# Fitting an antibody to UPF0297 protein CD630_12830

A tyrosine on a helix of our target, UPF0297 protein CD630_12830, lies where loops from both chains of an antibody Fv meet. Nothing here is measured: every structure and outcome is a computed prediction.

Target: MEKDLDYTMKFEGIPEDRMSVGDTIDFVYKALVEKGYNPINQIIGYLLSGDSSYITSHKNARAIIKKFERDEILEEVITHYLNRK

Starting antibody: VH: EVQLVESGAEVKKPGSSVKVSCKASGDTSSSLLFSWVRQAPGQGLEWMGGIDSTFGIINYAQKFQGRVTITADESTSTAYMELSSLRSEDTAVYYCARIESTRLRKGSYATFMGVWGQGTTVTVSS VL: QSALTQPASVSGSLGQSVTISCTGSSSNIGIYMSVSWYQQHPGKAPNLMIYDTNRASGVSNRFSGSKSGNTASLTISGLQAEDEADYYCSSSEAFPDDVFGGGTKLTVL

Predicted starting complex, target first:
């Protein structure tokens, strides 16, 4: 697994296959911002519709967000919010 | 079928604005995805921006950011595109199109513009 | 972001086949992206011909779409005079935006 750190994928040195849900959200958010989208709107469009066409293919973000099921993403977001204190 | 009917041709002076309408008929879909595409004389198709009225998403091509405003009225199934600070280079035919999506396989979609308006000619001359 | 590249023109004789290419990057064309093809006659609005590799409703089976790697192709068999038109490929970066290729003028000889 450490031999794969020479990937061209870039998210704080973390290989794509080891990204948490949180890492994935952050990565997709940044990819959308880089392409000039409002990332909240696009992520909401994807989560509510199931249509991955709302997520940019820039830096493979469309494929990366599909690594997790939408309910896993929603669970992370809801859990994080409820535990923010 | 679905038809898109655009507003009539416009002749404008430099520095003014134009607002083109695009009314959908024959389809009562509540999910309205519209694209605005222009074509200057002898040139290719140029995407300007689009709107997903269901989720309130509006995106503009960088070239037009700050000059274009796209809106939609779901009650009348009508989309609007307003281009401000017109220049002679904005002389073009302005098309609206309905963006469609169809599932190819689990999690994979094809997107396309299945229905096009007839085009609105906007002429900008001094 | 990345432009879709089409040849400026192609030609073929009546009854022959021609292929129009559309080349992009993996972020424009690939396993997760679809390309659509539009036909435009002079003075008319574009008309959808192909979405991904499927024919749009009412389109003759003489038109076919394919893709391999970063290239999508439109093939027109049995060329007819009415096929003389401009052809555009398009890809979506994300809803609701699109990018178009530069267009290809097909001349039927």
């Amino acid at each position: 697994m450490e031999k794969d750190l020479d990937y061209t994928m870039k998210f704080e040195g973390i290989p794509e296959d080891r990204m948490s849900v949180g890492d994935t959200i952050d990565f997709v958010y940044k990819a959308l911002v880089e392409k000039g989208y409002n990332p909240i709107n696009q992520i909401i469009g994807y989560l509510l519709s199931g249509d991955s066409s709302y997520i940019t293919s820039h830096k493979n973000a469309r494929a990366i967000i599909k690594k997790f099921e939408r309910d896993e993403i929603l669970e992370e977001v809801i859990t994080h919010y409820l535990n923010r204190k | 079928e679905v038809q898109l009917v655009e507003s009539g041709a416009e002749v404008k002076k430099p520095g003014s604005s134009v607002k083109v309408s695009c009314k959908a008929s024959g389809d009562t879909s509540s999910s309205l995805l519209f694209s605005w595409v222009r074509q200057a004389p002898g040139q290719g198709l140029e995407w300007m921006g689009g709107i997903d009225s269901t989720f309130g998403i509006i995106n503009y091509a960088q070239k037009f950011q700050g000059r274009v405003t796209i809106t939609a009225d779901e009650s009348t199934s009508t989309a609007y595109m307003e281009l401000s600070s017109l220049r002679s280079e904005d002389t073009a035919v302005y098309y609206c199109a309905r963006i469609e999506s169809t599932r190819l396989r689990k999690g994979s979609y094809a997107t396309f513009m299945g229905v096009w308006g007839q085009g609105t000619t906007v002429t900008v001359s001094s | 972001q990345s432009a879709l590249t089409q040849p400026a023109s192609v030609s073929g004789s009546l009854g022959q086949s021609v292929t129009i290419s559309c080349t992009g990057s993996s972020s424009n064309i690939g396993i997760y992206m679809s390309v659509s093809w539009y036909q435009q006659h002079p003075g008319k609005a574009p008309n959808l011909m192909i979405y991904d590799t499927n024919r749009a409703s009412g389109v003759s089976n003489r038109f076919s779409g394919s893709k391999s790697g970063n290239t999508a192709s439109l093939t027109i068999s049995g060329l007819q005079a009415e096929d003389e038109a401009d052809y555009y490929c398009s890809s979506s970066e994300a809803f609701p935006d699109d990018v178009f290729g530069g267009g290809t003028k097909l001349t039927v000889l």

That tyrosine is Tyr54. Antibody residues are marked heavy-chain or light-chain, and all others belong to the target. Numbering is sequential along each chain and follows no antibody scheme. Each step mutates the parent, the best design so far, and is judged against it.

## Step 1: Light-chain Phe95Leu

Q: In CDR-L3, light-chain Phe95 rests against Ser53 and Tyr54, while its backbone hydrogen-bonds to Gln42 and Ser53. Is Phe95Leu bad news for binding?

A: No, predicted binding improves greatly, and this becomes the parent. Leucine keeps those contacts, so they do not explain the gain; a smaller, nonaromatic side chain may simply fit more comfortably.

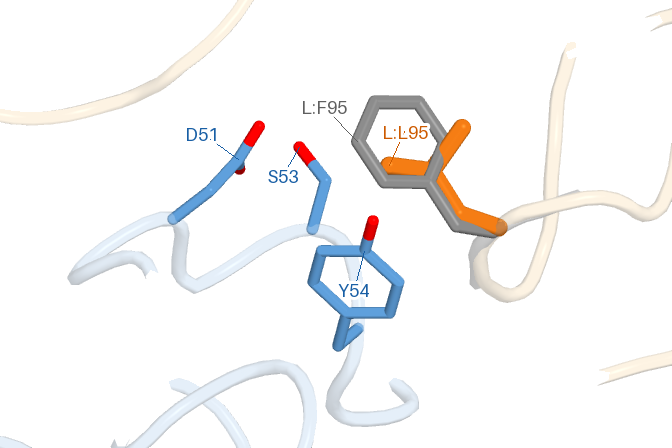
Light-chain Phe95Leu beside Asp51, Ser53 and Tyr54, with the old side chain gray, the new one orange and target residues blue. Each close-up shows one of several predicted models, with close polar atoms joined by dashes; the text follows the consensus of the predictions, so the two can differ.

## Step 2: Heavy-chain Asn59Asp + light-chain Leu95His

Q: Heavy-chain Asn59, in CDR-H2, grazes Tyr37 and Gln42; light-chain Leu95 lies against Ser53 and Tyr54. What's the verdict on Asn59Asp + Leu95His?

A: Unfavourable, with weaker predicted binding. Histidine adds a hydrogen bond to Asp51, while aspartate only brushes Tyr37. Burying more polar groups may cost more than that bond repays, but neither mutation can be singled out.

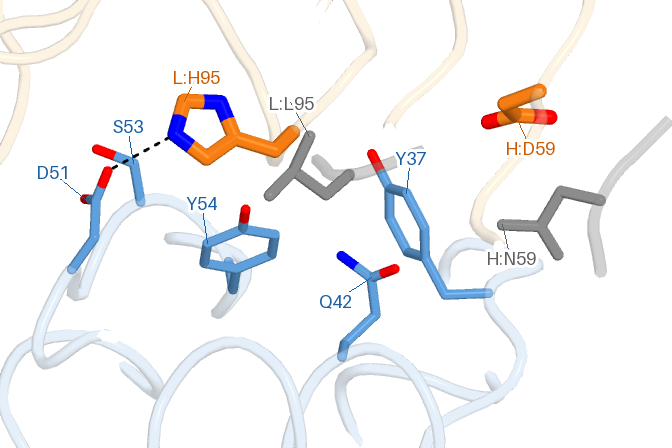
Heavy-chain Asn59Asp + light-chain Leu95His with Tyr37, Gln42, Asp51 and Tyr54.

## Step 3: Heavy-chain Ser101Leu

Q: Heavy-chain Ser101, in CDR-H3, hydrogen-bonds to Asp51. Can I order Ser101Leu without worrying about losing binding?

A: No, binding is expected to drop sharply. The variant cannot be placed reliably on the target. Leucine probably crowds the carboxylate while denying it a hydroxyl partner.

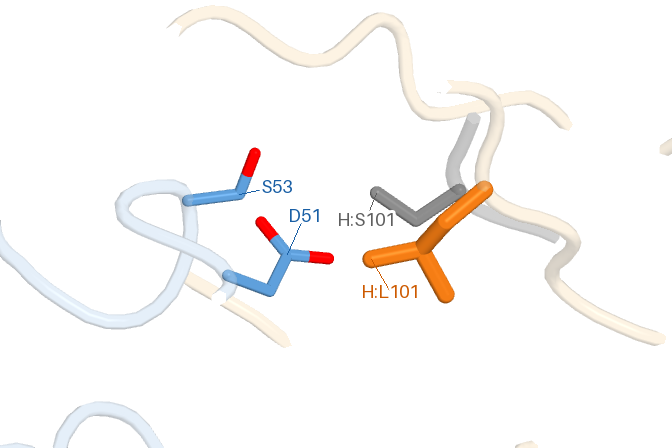
Heavy-chain Ser101Leu laid onto the parent's pose, near Asp51 and Ser53.

## Step 4: Light-chain Ser27Phe

Q: Light-chain Ser27, in CDR-L1, has no consistent target partner in the parent. Does Ser27Phe help or hurt?

A: Neither: predicted binding is about the same, and the parent stays. The ring merely skims Tyr7, suggesting a peripheral position.

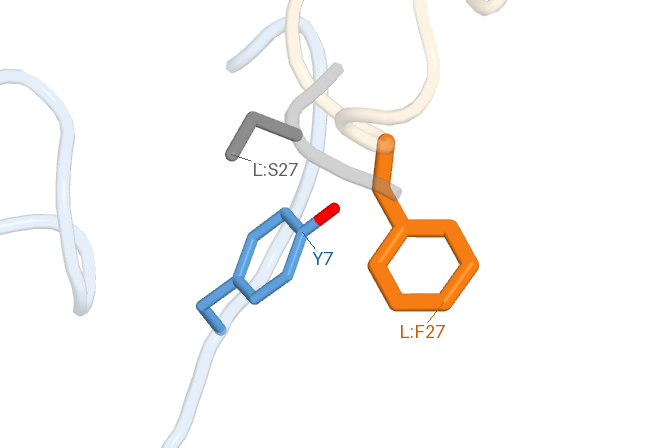
Light-chain Ser27Phe near Tyr7, with the parent laid onto the new pose.

## Step 5: Heavy-chain Tyr109Thr + light-chain Met33Tyr

Q: Heavy-chain Tyr109, in CDR-H3, leans on Asp51 and hydrogen-bonds to the Gly50 backbone. Light-chain Met33, in CDR-L1, brushes Ser57 and Arg62. Does Tyr109Thr + Met33Tyr improve on the parent?

A: No, modelled binding declines. The new tyrosine meets Ser57, but threonine hardly reaches Asp51, Ser52 and Ser53, and light-chain Glu93 loses its bond to the His58 backbone. Either mutation could be responsible.

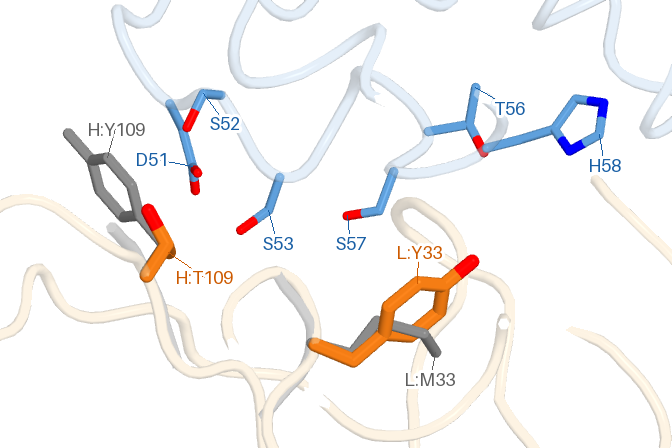
Heavy-chain Tyr109Thr + light-chain Met33Tyr near Asp51 and Ser57, with the parent laid onto the new pose.

## Step 6: Light-chain Glu93Ala

Q: Light-chain Glu93, in CDR-L3, lies along Lys35, Tyr37 and Thr56. It hydrogen-bonds to Thr56, the His58 backbone and, through its own backbone, Arg62. May I ask whether Glu93Ala is bad news?

A: Yes, predicted binding is far worse. No dependable pose emerges, plausibly because a methyl group cannot replace glutamate's reach and hydrogen bonding.

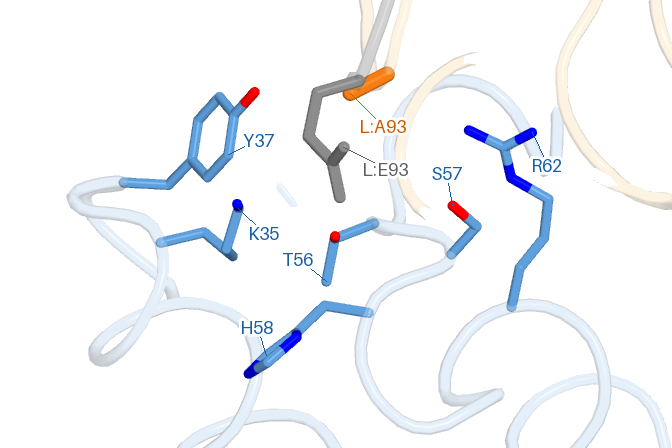
Light-chain Glu93Ala laid onto the parent's pose, among Lys35, Tyr37, Thr56 and His58.

## Step 7: Heavy-chain Ile57Tyr

Q: Heavy-chain Ile57, in CDR-H2, nestles against Asn41, Gln42 and Tyr54. What's the verdict on Ile57Tyr?

A: Unfavourable, with much weaker computed binding. Tyrosine touches Asn41 and bonds to its backbone, but leaves Gln42 and Tyr54. The long ring seems unable to follow the surface that isoleucine fits.

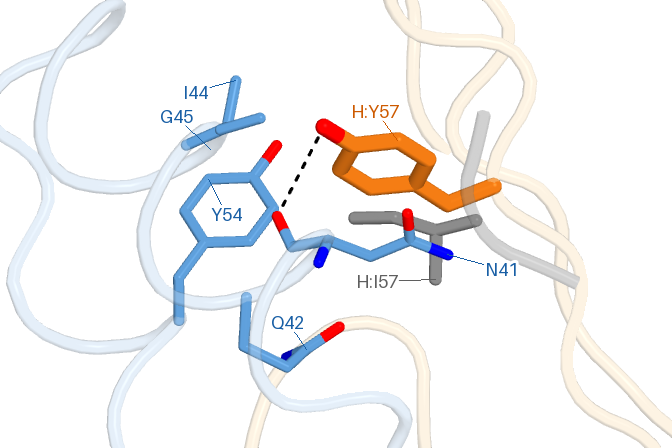
Heavy-chain Ile57Tyr with Asn41, Gln42 and Tyr54.

## Step 8: Light-chain Met33Asn + Ala94Val

Q: Light-chain Met33 grazes Ser57 and Arg62; light-chain Ala94, in CDR-L3, touches Tyr37 and offers it a backbone hydrogen bond. Can I safely order Met33Asn + Ala94Val?

A: Yes, binding is predicted to improve, and both mutations join the parent. Asparagine hydrogen-bonds to Ser57. Valine gives up the backbone bond but settles among Tyr37, Gln42, Tyr54 and Thr56, apparently filling a hollow. Either or both may contribute.

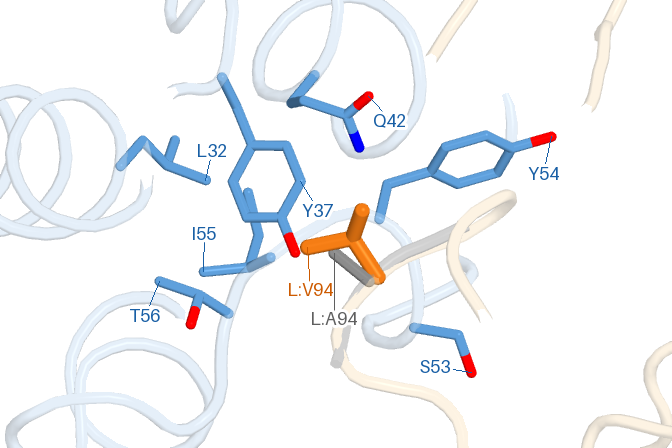
Light-chain Ala94Val among Tyr37, Gln42, Tyr54 and Thr56.

## Step 9: Heavy-chain Ile57Asn

Q: Heavy-chain Ile57 still contacts Asn41, Gln42 and Tyr54. Could you tell me whether Ile57Asn improves on the parent?

A: No, predicted binding declines steeply. Asparagine keeps Asn41 and hydrogen-bonds to Gln42, but loses Tyr54. As with tyrosine here, a new bond seems poor payment for lost nonpolar packing.

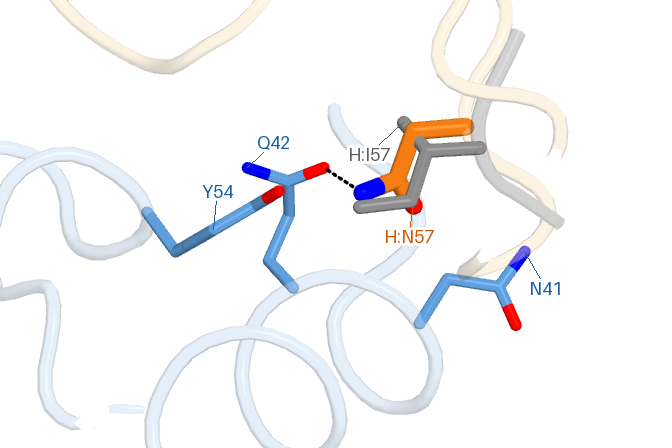
Heavy-chain Ile57Asn beside Asn41, Gln42 and Tyr54.

## Step 10: Heavy-chain Asp52Tyr

Q: Heavy-chain Asp52, in CDR-H2, touches Tyr54 and hydrogen-bonds to it. Does Asp52Tyr help or hurt?

A: It hurts predicted binding badly. The ring still touches Tyr54, but the bond disappears. A compact carboxylate is probably better placed to engage the target's hydroxyl.

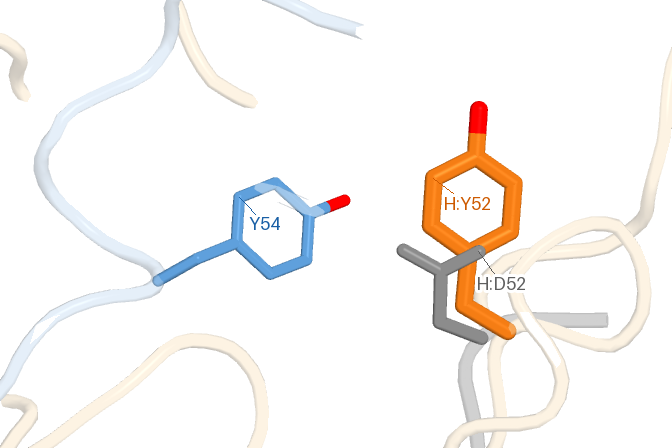
Heavy-chain Asp52Tyr next to Tyr54.

## Step 11: Light-chain Val94Tyr + Asp97Tyr

Q: Light-chain Val94 sits among Tyr37, Gln42, Tyr54 and Thr56; nearby, light-chain Asp97 touches and hydrogen-bonds to Tyr37. Is Val94Tyr + Asp97Tyr bad news?

A: Yes, modelled binding weakens. Light-chain Tyr94 reaches Lys35 but leaves both target tyrosines, and light-chain Tyr97 finds no lasting partner. Releasing Tyr37 is a likely cost, though the mutations' effects cannot be separated.

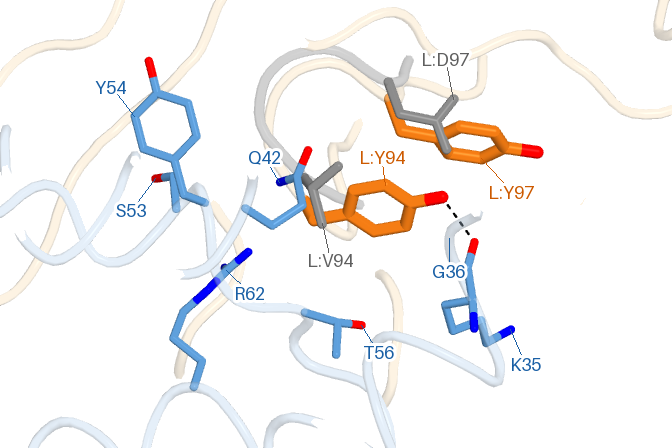
Light-chain Val94Tyr + Asp97Tyr with Lys35, Gln42, Tyr54 and Thr56.

## Step 12: Heavy-chain Phe55Trp + Tyr109Arg

Q: Heavy-chain Phe55, in CDR-H2, covers Gly45, Leu48, Ser49 and Tyr54; heavy-chain Tyr109 meets Gly50 and Asp51. What's the verdict on Phe55Trp + Tyr109Arg?

A: Unfavourable, with far weaker predicted binding. Arginine forms a salt bridge with Asp51 but loses Gly50, and tryptophan retains only Leu48. The charge pair apparently cannot offset the combined losses.

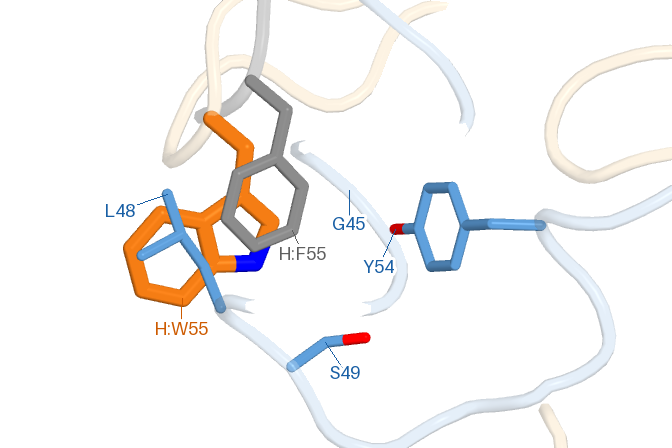
Heavy-chain Phe55Trp with Gly45, Leu48, Ser49 and Tyr54.

## Step 13: Light-chain Val94Ser

Q: Light-chain Val94 presses against Tyr37, Gln42, Tyr54 and Thr56. Can I order Val94Ser without worry?

A: No, a large drop in binding is expected. Serine still touches Tyr37 and Thr56, and hydrogen-bonds to Gln42 and the Tyr54 backbone, while heavy-chain Asn59 loses its bond to Gln42. This hollow seems to prefer nonpolar filling.

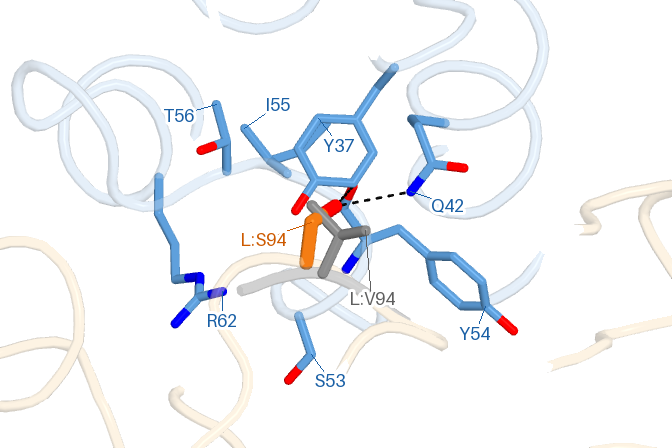
Light-chain Val94Ser among Tyr37, Gln42, Tyr54 and Thr56.

## Step 14: Heavy-chain Tyr109Phe + light-chain Val94Ser

Q: Heavy-chain Tyr109 rests on Gly50 and Asp51, bonding to the Gly50 backbone; light-chain Val94 occupies the hollow by Tyr37 and Tyr54. Does Tyr109Phe + Val94Ser help or hurt?

A: It hurts computed binding greatly. Phenylalanine keeps the packing without the bond, and serine behaves as before. Val94Ser alone is already so costly that we learn little about the missing hydroxyl.

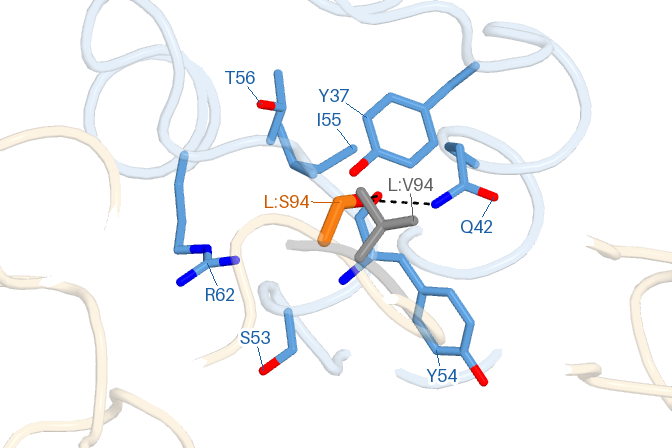
Light-chain Val94Ser beside Tyr37, Gln42, Tyr54 and Thr56.

## Step 15: Heavy-chain Phe55Lys

Q: Heavy-chain Phe55 spans Gly45, Leu48, Ser49 and Tyr54. Compared with the parent, does Phe55Lys improve binding?

A: No, predicted binding falls sharply. Lysine reaches only Gly45 and Tyr54. Glycine leaves a helix face open, and a flat hydrophobic ring probably covers it better than a flexible, charged chain.

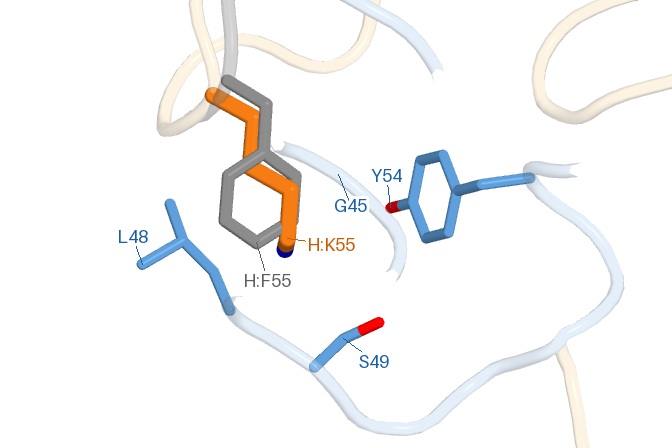
Heavy-chain Phe55Lys with Gly45, Leu48, Ser49 and Tyr54.

## Step 16: Light-chain Tyr32Gly

Q: Light-chain Tyr32, in CDR-L1, leans on Ala63, and its backbone hydrogen-bonds to Arg62. Is Tyr32Gly bad news?

A: No, it's good news for predicted binding, and this becomes the parent. Glycine only grazes Arg62, but light-chain Ile31 now meets Ser57 and light-chain Asn33 hydrogen-bonds to Arg62. Added backbone freedom may let these neighbours settle closer.

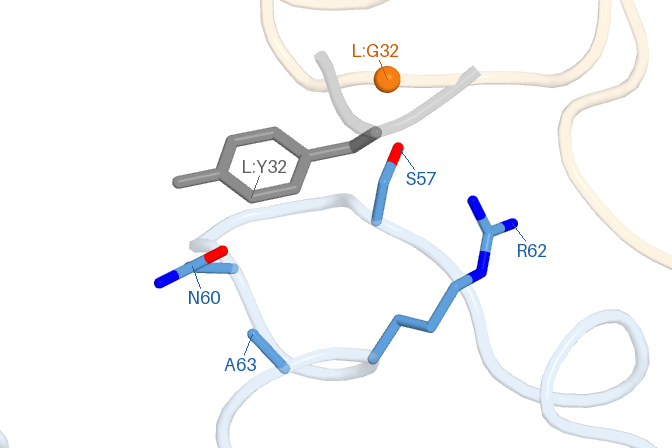
Light-chain Tyr32Gly near Ser57, Asn60, Arg62 and Ala63.

## Step 17: Heavy-chain Phe55Ile + light-chain Val94Leu

Q: Heavy-chain Phe55 covers Gly45, Leu48, Ser49 and Tyr54; light-chain Val94 contacts Tyr37, Gln42, Tyr54 and Thr56. What's the verdict on Phe55Ile + Val94Leu?

A: Unfavourable, with much weaker modelled binding. Leucine adds contact with the target's Ile55, while the new isoleucine misses Leu48 and Ser49. That loss echoes step 15, though crowding by leucine could also contribute.

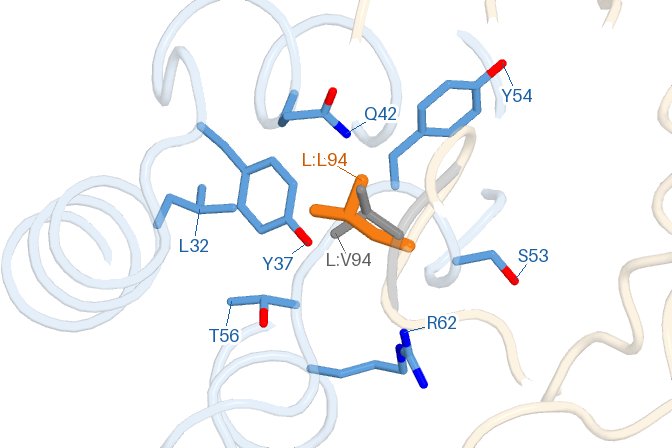
Light-chain Val94Leu among Tyr37, Gln42, Tyr54 and Thr56.

## Step 18: Heavy-chain Tyr109Asp

Q: Heavy-chain Tyr109 lies against Asp51 and bonds to the Gly50 backbone. Can I order Tyr109Asp without losing binding?

A: No, binding is expected to drop. Aspartate hydrogen-bonds to Ser52 but brings its negative charge close to Asp51, and repulsion probably outweighs the gain.

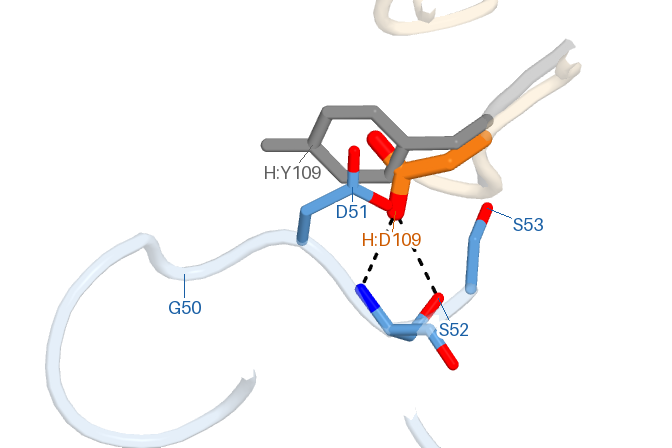
Heavy-chain Tyr109Asp beside Gly50, Asp51 and Ser52.

## What this target wants

The best design carries light-chain Tyr32Gly + Met33Asn + Ala94Val + Phe95Leu and is predicted to bind far better than the start.

Final antibody: VH: EVQLVESGAEVKKPGSSVKVSCKASGDTSSSLLFSWVRQAPGQGLEWMGGIDSTFGIINYAQKFQGRVTITADESTSTAYMELSSLRSEDTAVYYCARIESTRLRKGSYATFMGVWGQGTTVTVSS VL: QSALTQPASVSGSLGQSVTISCTGSSSNIGIGNSVSWYQQHPGKAPNLMIYDTNRASGVSNRFSGSKSGNTASLTISGLQAEDEADYYCSSSEVLPDDVFGGGTKLTVL

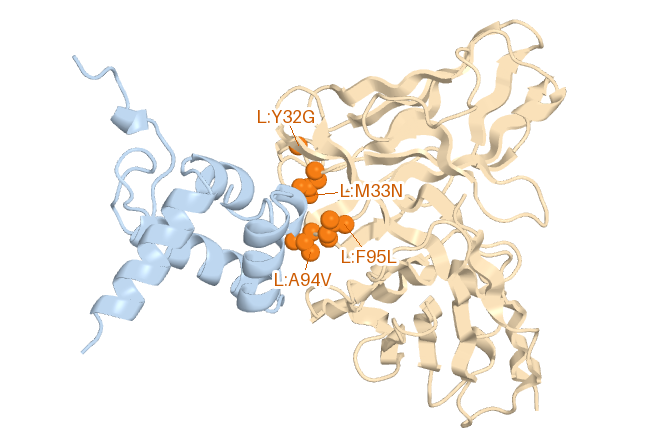
The final complex, with the target pale blue, the antibody pale orange and side chains that differ from the start as orange spheres.

On the heavy chain, the predictions favour surrounding the target's Tyr54 with a carboxylate at position 52, a phenyl ring at 55 and a branched hydrophobic side chain at 57. Near the target's Asp51, they favour a small hydroxyl at 101 and tyrosine at 109.

On the light chain, they favour glutamate at 93 for hydrogen bonding, compact aliphatic side chains at 94 and 95, and glycine at 32. Asparagine at 33 and aspartate at 97 supply polar partners, though both are tested only in paired mutations.

The predictions argue against negative charge beside Asp51, bulky replacements at closely fitted positions, and trading nonpolar packing around Tyr54 for extra hydrogen bonds.